Biochemist: Here are the two sequences.

Target, a CheY-like receiver domain from Pseudomonas: MHSLNVLIIEEHPAQVLHLHQALNACGVFNVRVAEGVTALAQALKGGWAPDIALVDSRCDRTLVGALLEYPPQMSLIVRGEGRASPLELKARKEGIRVLGTLPLQPATRPLHAMLEHYRQTTPRAPKG

Starting antibody Fv: VH: QVQLVQSGAEVKKPGASVKVSCKASGYTFTQSTIHWVRQAPGQGLEWIGKIIILLDIPHFNQKFEDRATLTVDRSTSTVYMELSSLRSEDTAVYYCAKARYTRLDYWGQGTTVTVSS VL: DIQMTQSPSSLSASVGDRVTITCRTSGNIDNFLAWYQQKPGKAPKLLIYNAKTLEDAVPSRFSGSGSGTDYTLTISSLQPEDFATYYCQHMYTNPVTFGGGTKVEIK

Computed backbone of the complex, before any changes:
């Protein structure tokens, strides 16, 4: 868990705080946040590569589209109300790995289970 | 209809630089990444690098990192690839290609760059 | 860097033959693999992505299979227009790399 790089794509400060705290409770401390294009570009500078992006299903599609072009091994966790959001369906159709969907304010245990599933099933990128 | 149109053929001497353009049309320019791939005569395909248009973030094959530059002009929907300190082994056809997530779905027509003394 | 080893480097086959081209990778690429066809003097053309998904307008005689580090492109009944060089390519991590190519010649 401590080696995972997790990116939060969220515009709402209270949601960002909740997600950051939930990730820390799961043992994930390499966390960056992007609320828009400028912040996303800054979060990805210096060769930092996310393993997982937590994406609000209501986020700007252009922003999410650009993120999905960045590292092909990155996986998504989609946050939203209800299942089969347009974002999730499009990502799966294009062959992008989606670990699953969580509520907008996920509890720690479901989040931890999803992160552990990622670590157990996802091939690690070769050393650089 | 998605289209990538590249600049014309170039003849260069060793040590010079070349700048190849790739003008995109038929889609929202910022929705994709542009890759650059070259092919020396009788050889296979070699990846040079890519640029994530919306983020203005380039990535390079380490082989080219010291000599290649990728830039974007959003007002003309054009990507530029510049390769400096040219040598004869840089003689190739240079392609730009549009990415769609995990694949390169549209390719430019290619630009022949010849490096000779 | 992930190395892509494509075999054979060339083959000759008759119209109607089943042709199989393999691509082996030095590390697991989790099906982030594409196949391209290139005819002389032209840019490559996408055939298959995500290892098994056929690109629009590509004939159904083309198919992809495999996983992990071993991938296969199959042409079920070779046609005269399939004379070309075929490349595999991964897009799992940077740098993107291509296989060395397989030249398919019609007898």
């Amino acid at each position: 868990m401590h080696s995972l790089n997790v990116l939060i794509i969220e515009e709402h400060p209270a949601q960002v705080l909740h997600l950051h705290q939930a990730l820390n409770a799961c043992g994930v401390f390499n966390v960056r946040v992007a609320e828009g294009v400028t912040a996303l570009a800054q979060a990805l500078k210096g060769g930092w590569a996310p393993d997982i992006a937590l994406v609000d299903s209501r986020c700007d599609r252009t922003l999410v589209g650009a993120l999905l072009e960045y590292p092909p091994q990155m996986s998504l966790i989609v946050r939203g109300e209800g299942r089969a959001s347009p974002l999730e369906l499009k990502a799966r159709k294009e062959g992008i790995r989606v670990l699953g969907t969580l509520p907008l304010q996920p509890a720690t245990r479901p989040l931890h289970a999803m992160l552990e599933h990622y670590r157990q099933t996802t091939p690690r990128a070769p050393k650089g | 209809q998605v289209q990538l149109v590249q600049s014309g053929a170039e003849v260069k001497k060793p040590g010079a630089s070349v700048k190849v353009s790739c003008k995109a049309s038929g889609y929202t320019f910022t929705q994709s990444t542009i890759h650059w791939v070259r092919q020396a005569p009788g050889q296979g395909l070699e990846w040079i690098g890519k640029i994530i248009i919306l983020l203005d973030i380039p990535h390079f094959n380490q082989k080219f990192e010291d000599r290649a530059t990728l830039t974007v002009d959003r007002s003309t929907s054009t990507v530029y690839m510049e390769l400096s300190s040219l040598r004869s082994e840089d003689t190739a056809v240079y392609y730009c290609a549009k990415a769609r997530y995990t694949r390169l779905d549209y390719w430019g027509q290619g630009t022949t760059v010849t490096v000779s003394s | 860097d992930i190395q892509m080893t494509q075999s054979p480097s060339s083959l000759s086959a008759s119209v109607g033959d089943r042709v199989t081209i393999t691509c082996r990778t030095s590390g697991n690429i989790d099906n982030f693999l594409a196949w391209y066809q290139q005819k002389p003097g032209k840019a490559p053309k996408l055939l298959i992505y995500n290892a098994k998904t056929l690109e629009d307008a590509v004939p159904s005689r083309f198919s992809g299979s495999g996983s992990g580090t071993d991938y296969t492109l199959t042409i079920s009944s070779l046609q005269p227009e399939d004379f070309a060089t075929y490349y595999c390519q991964h897009m799992y991590t940077n740098p993107v790399t291509f296989g060395g190519g397989t030249k398919v010649e019609i007898k």

Where is the site?

Structural biologist: It spans the target's helical stretches around V37 to L44, T62 to Y70 and K90 to E94, plus nearby loops and the C-terminal tail. Numbering runs sequentially along each chain, without an antibody scheme. Every structure and binding effect here is predicted, and none is measured.

Biochemist: What is your verdict on heavy-chain T33→Y: a help, a hindrance, or neither?

Structural biologist: A predicted hindrance. This CDR-H1 mutation swaps a small side chain for a bulky ring, but neither the start nor the variant settles into a reliable pose, so contacts cannot explain it. The start remains the running best.

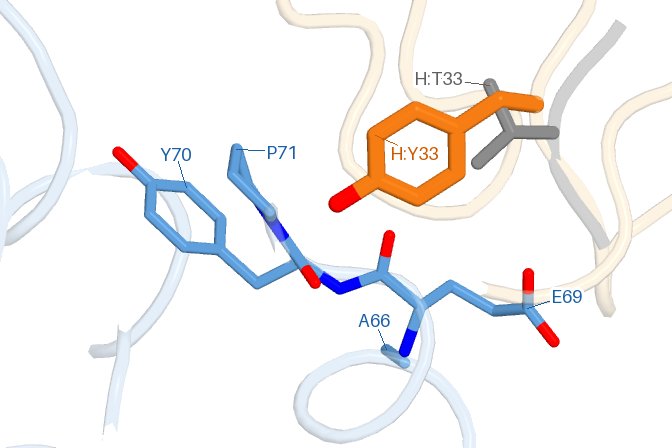
Heavy-chain T33→Y with target A66, E69, Y70 and P71, showing the old side chain in gray, the new in orange and target residues in blue. Here and below, any dashes link polar atoms that lie close in one sampled model; the text counts only contacts that most of the models share.

Biochemist: Is heavy-chain I52→V with light-chain D30→E and Y92→E favourable or unfavourable?

Structural biologist: Unfavourable, as modelled, so all are dropped. They trim CDR-H2, lengthen an acid in CDR-L1 and replace a CDR-L3 ring with a charge. The placement is still uncertain, and I cannot single out a cause.

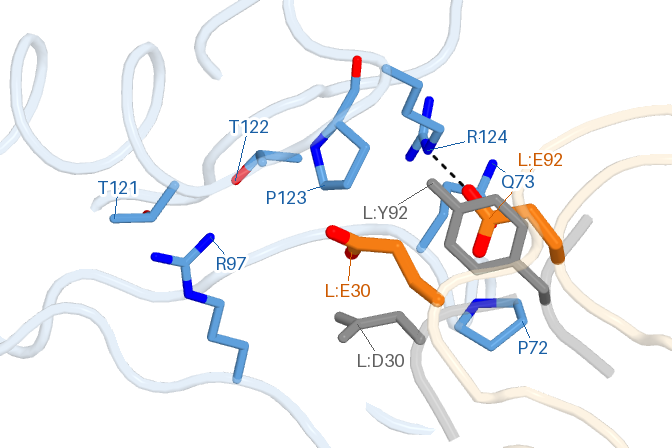
Light-chain Y92→E and D30→E with target P72, Q73, R97 and T121 to R124.

Biochemist: Tell me whether heavy-chain Y101→S gains or loses affinity.

Structural biologist: It loses predicted affinity, and we keep the start. Serine removes a broad aromatic surface from CDR-H3, though without a dependable pose I cannot say what that surface touches.

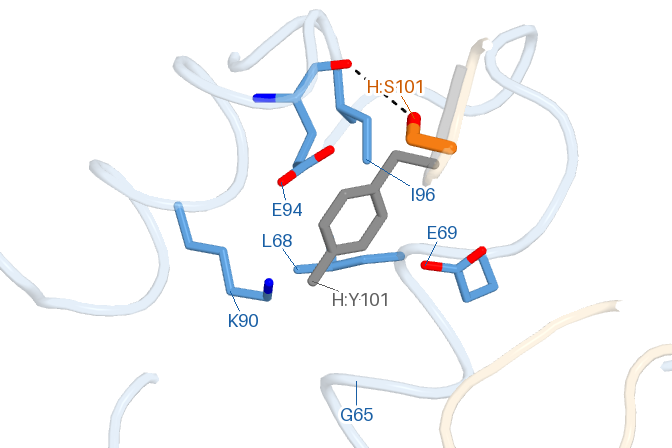
Heavy-chain Y101→S with target G65, L68, E69, K90, E94 and I96.

Biochemist: Take heavy-chain P58→Y and R100→H with light-chain T53→I. Gain, loss or neutral?

Structural biologist: A predicted gain, and this becomes the running best. A credible pose now emerges, with heavy-chain H100 in CDR-H3 grazing target E69 and E94. Heavy-chain Y58 in CDR-H2 and light-chain I53 in CDR-L2 make no lasting contact. The effect may come through loop shape, but no mutation can be credited alone.

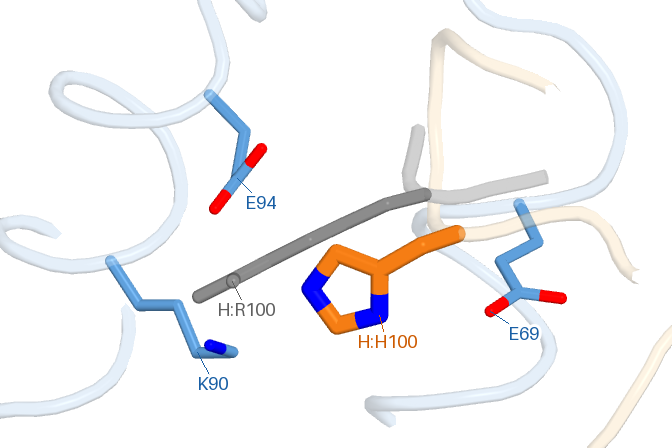
Heavy-chain R100→H with target E69, K90 and E94.

Biochemist: Does heavy-chain A99→S help, hinder, or do neither?

Structural biologist: It is predicted to help, and it joins the running best. Alanine at this CDR-H3 position only brushes target E69, whereas serine hydrogen-bonds to it. A hydroxyl gives the carboxylate a partner while adding little bulk, which probably explains the improvement.

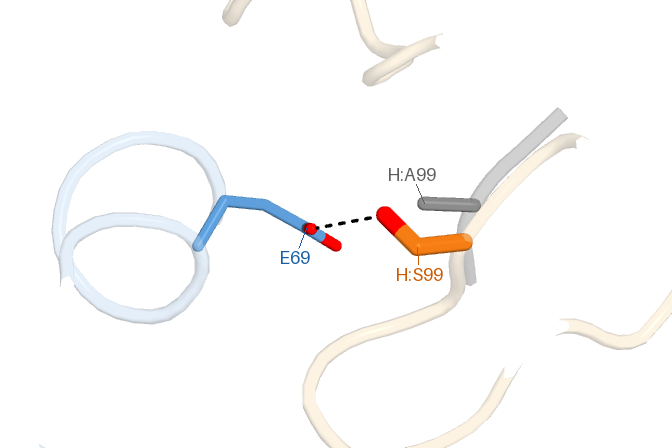
Heavy-chain A99→S with target E69.

Biochemist: State whether heavy-chain T33→Y and H59→W with light-chain D30→A are favourable.

Structural biologist: Strongly unfavourable in the prediction, so none is kept. In the running best, heavy-chain T33 packs against and hydrogen-bonds to target E69, while heavy-chain H59 in CDR-H2 rests on target Y70 and P71. Light-chain D30 forms a salt bridge with target R97 and touches P123. The variant has no reliable pose. Crowding by the larger rings or loss of the charge pair could each contribute.

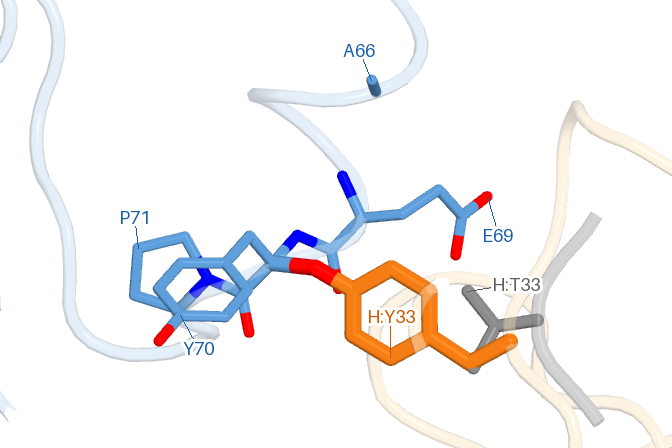
Heavy-chain T33→Y with target A66, E69, Y70 and P71.

Biochemist: Does heavy-chain T33→K by itself gain or lose affinity?

Structural biologist: It loses a great deal of predicted affinity and is discarded. Lysine might seem a natural partner for target E69, but threonine's packing and hydrogen bond give way to an uncertain pose. I infer that a long side chain fits poorly here, even with a complementary charge.

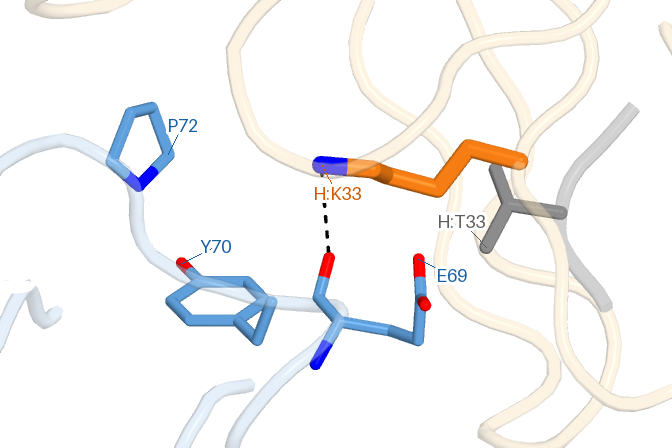
Heavy-chain T33→K with target E69, Y70 and P72.

Biochemist: How would you label light-chain N28→D: gain, loss or neutral?

Structural biologist: A computed loss, so asparagine stays. Both residues at this CDR-L1 position lie against target P123, so the contacts do not account for it. Possibly another negative charge near light-chain D30 is costly.

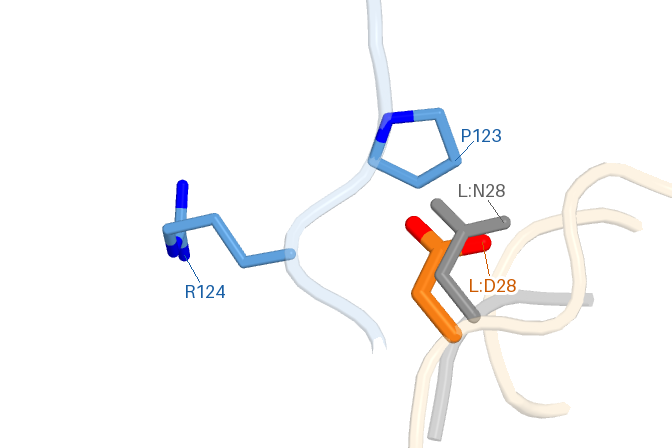
Light-chain N28→D with target P123 and R124.

Biochemist: Your verdict on heavy-chain I57→T with light-chain T93→G?

Structural biologist: A major hindrance, by prediction, and both are set aside. Heavy-chain I57 in CDR-H2 sits against target L44 and Y70, and light-chain T93 in CDR-L3 against target P72. Afterwards the antibody cannot be placed with confidence. Both mutations remove nonpolar surface, and glycine may also loosen its loop, but their effects cannot be separated.

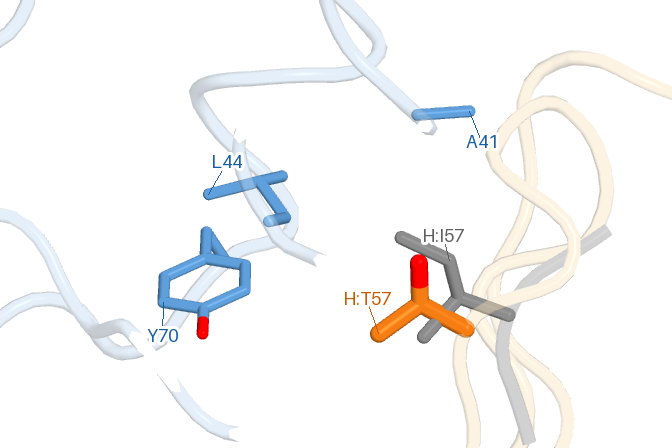
Heavy-chain I57→T with target A41, L44 and Y70.

Biochemist: Are heavy-chain S99→E and T102→S favourable or unfavourable together?

Structural biologist: Very unfavourable, as computed, and the running best stands. Heavy-chain S99 hydrogen-bonds to target E69, while heavy-chain T102, also in CDR-H3, skims target Q73, E94 and I96. The variant has no trustworthy pose. Repulsion between the new glutamate and target E69 is plausible, though this pair does not isolate it.

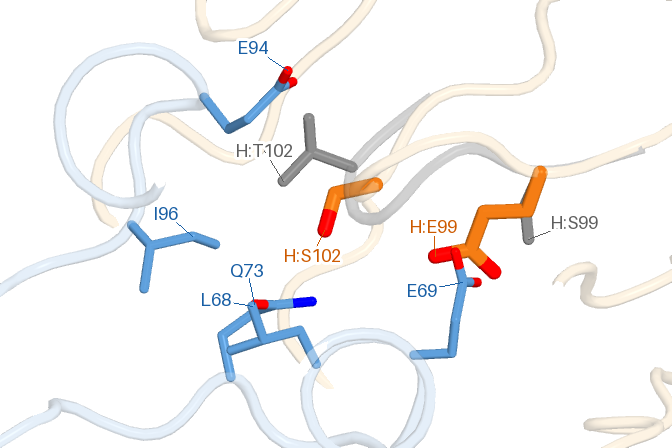
Heavy-chain T102→S and S99→E, overlaid on the earlier design's pose, with target L68, E69, Q73, E94 and I96.

Biochemist: Tell me which way affinity moves with heavy-chain T33→I.

Structural biologist: Sharply down in the prediction, so threonine stays. Isoleucine keeps the branching but is larger and lacks the hydroxyl that bonds to target E69, and the pose again becomes unreliable. Taken with tyrosine and lysine, this suggests that the position needs something small, and perhaps polar.

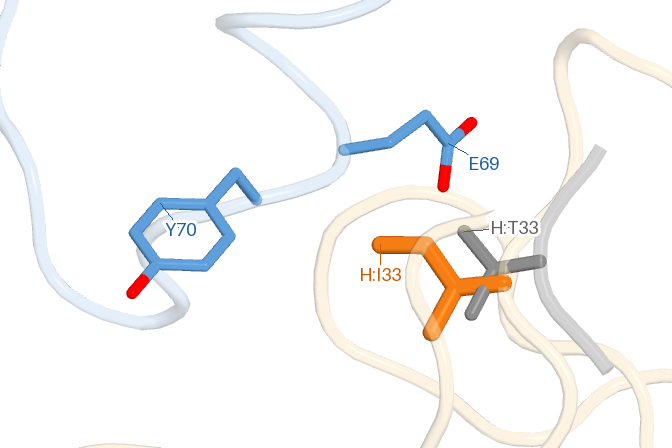
Heavy-chain T33→I with target E69 and Y70.

Biochemist: Gain, loss or neutral for heavy-chain I52→G?

Structural biologist: A predicted loss, and it is not kept. Isoleucine packs against target E69 and Y70, while glycine makes no sustained contact. Heavy-chain T33 also loses its hold on target E69, and heavy-chain K50 its hydrogen bond to that residue's backbone. A new hydrogen bond from heavy-chain H59 to target Y70 does not compensate. The isoleucine seems to brace its neighbours as well as cover the target.

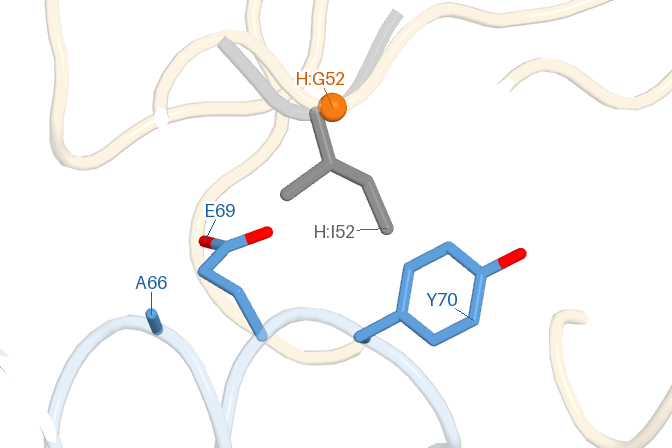
Heavy-chain I52→G with target A66, E69 and Y70.

Biochemist: Would heavy-chain S99→A, H100→R and T102→S be a help or a hindrance?

Structural biologist: A hindrance, as modelled, leaving the running best unchanged. Arginine turns histidine's light touch into a salt bridge with target E94. However, alanine gives up the hydrogen bond to target E69, serine loses threonine's glancing contacts, and heavy-chain Y101 comes away from target G65. The salt bridge apparently cannot pay for the rest, although its own effect is unresolved.

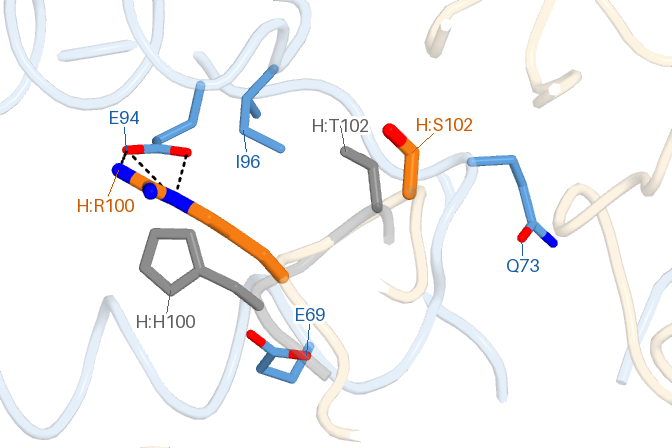
Heavy-chain H100→R and T102→S with target E69, Q73, E94 and I96.

Biochemist: State whether heavy-chain S32→G with light-chain F32→K is favourable or unfavourable.

Structural biologist: Favourable in the prediction, and both enter the running best. In CDR-L1, phenylalanine packs against target Q73, whereas lysine hydrogen-bonds to the backbone of target G95, a good use for an amine on a flexible arm. Light-chain Y92 also gains a hydrogen bond to the backbone of target P123. Heavy-chain position 32, in CDR-H1, has no stable contact either way, but may still contribute. Heavy-chain T33 loses its hydrogen bond to target E69, so its size may matter more than that bond.

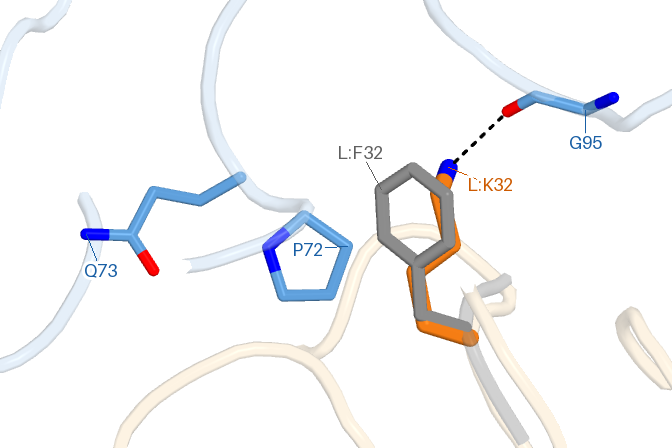
Light-chain F32→K with target P72, Q73 and G95.

Biochemist: Does the design with heavy-chain I57→T, Y101→H and R103→K gain or lose affinity?

Structural biologist: It loses heavily in predicted affinity and is dropped. Threonine keeps target Y70 but loses L44. Tyrosine lies across target G65, L68, E69 and E94, while histidine packs against L68 and I96 and bonds to the L68 backbone. Both keep a main-chain hydrogen bond to target E69. In the same loop, lysine fails to maintain arginine's salt bridge with target E94, and light-chain Y92 also leaves target A125. These conservative-looking mutations each give up something, so I cannot apportion the loss.

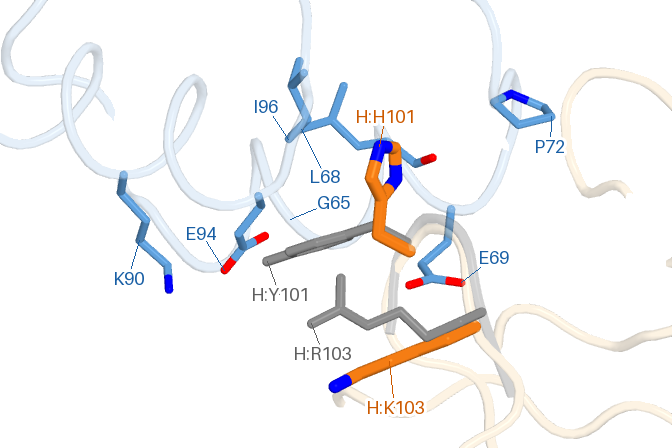
Heavy-chain Y101→H and R103→K with target G65, L68, E69, K90, E94 and I96.

Biochemist: And your label for heavy-chain Y101→Q alone?

Structural biologist: A large predicted loss, so tyrosine stays. Glutamine keeps the main-chain hydrogen bond to target E69 and the packing on L68, but no longer packs against G65, E69 or E94. Light-chain Y92 again loses target A125. Since serine and histidine also appear in poorer designs, I infer that tyrosine's broad ring is what suits this surface.

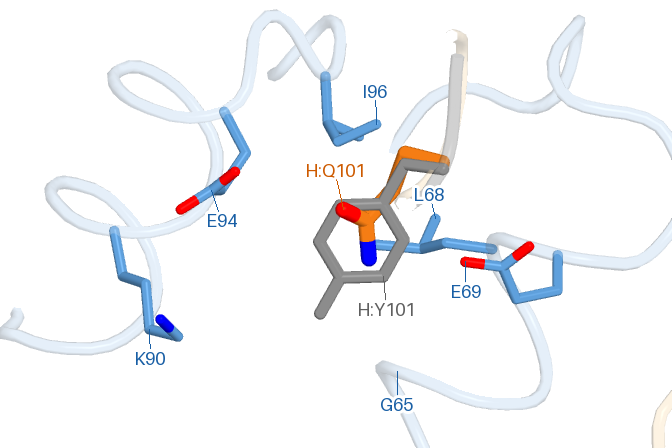
Heavy-chain Y101→Q with target G65, L68, E69, K90, E94 and I96.

Biochemist: Which design is best overall?

Structural biologist: The one carrying heavy-chain S32→G, P58→Y, A99→S and R100→H with light-chain F32→K and T53→I. It is predicted to bind far better than the start, though confidence in its interface is only moderate.

Its sequence is: VH: QVQLVQSGAEVKKPGASVKVSCKASGYTFTQGTIHWVRQAPGQGLEWIGKIIILLDIYHFNQKFEDRATLTVDRSTSTVYMELSSLRSEDTAVYYCAKSHYTRLDYWGQGTTVTVSS VL: DIQMTQSPSSLSASVGDRVTITCRTSGNIDNKLAWYQQKPGKAPKLLIYNAKILEDAVPSRFSGSGSGTDYTLTISSLQPEDFATYYCQHMYTNPVTFGGGTKVEIK

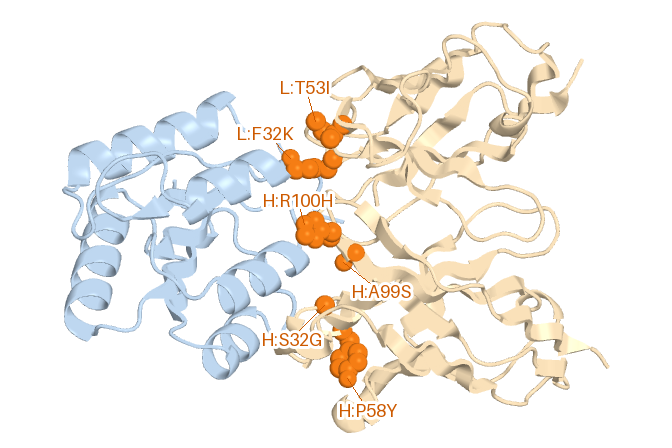
The whole final complex, with the target in pale blue, the binder in pale orange and side chains that differ from the start as orange spheres.

Biochemist: What does this target want from a binder?

Structural biologist: The predictions favour small, mostly polar side chains around target E69, namely heavy-chain S99 and T33, with the broad ring of heavy-chain Y101 alongside. Heavy-chain K50 bonds to the backbone of target E69 and Y70, and heavy-chain H100 and R103 meet target E94 with a hydrogen bond and a salt bridge.

They also favour aliphatic cover from heavy-chain I52, L54, L55 and I57 over target V37, L40, A41, L44, A66 and Y70. On the light chain, D30 pairs with target R97, K32 reaches the backbone of target G95, and Y92 engages target Q73 and the tail. Several of these roles rest only on modelled contacts or grouped mutations.

The predictions argue against enlarging heavy-chain T33, shrinking heavy-chain I52 or Y101, and placing an acid at light-chain 28. Less certainly, they discourage an acid at heavy-chain 99, threonine at heavy-chain 57 and lysine at heavy-chain 103. Here, a complementary charge appears useful only when the side chain also fits.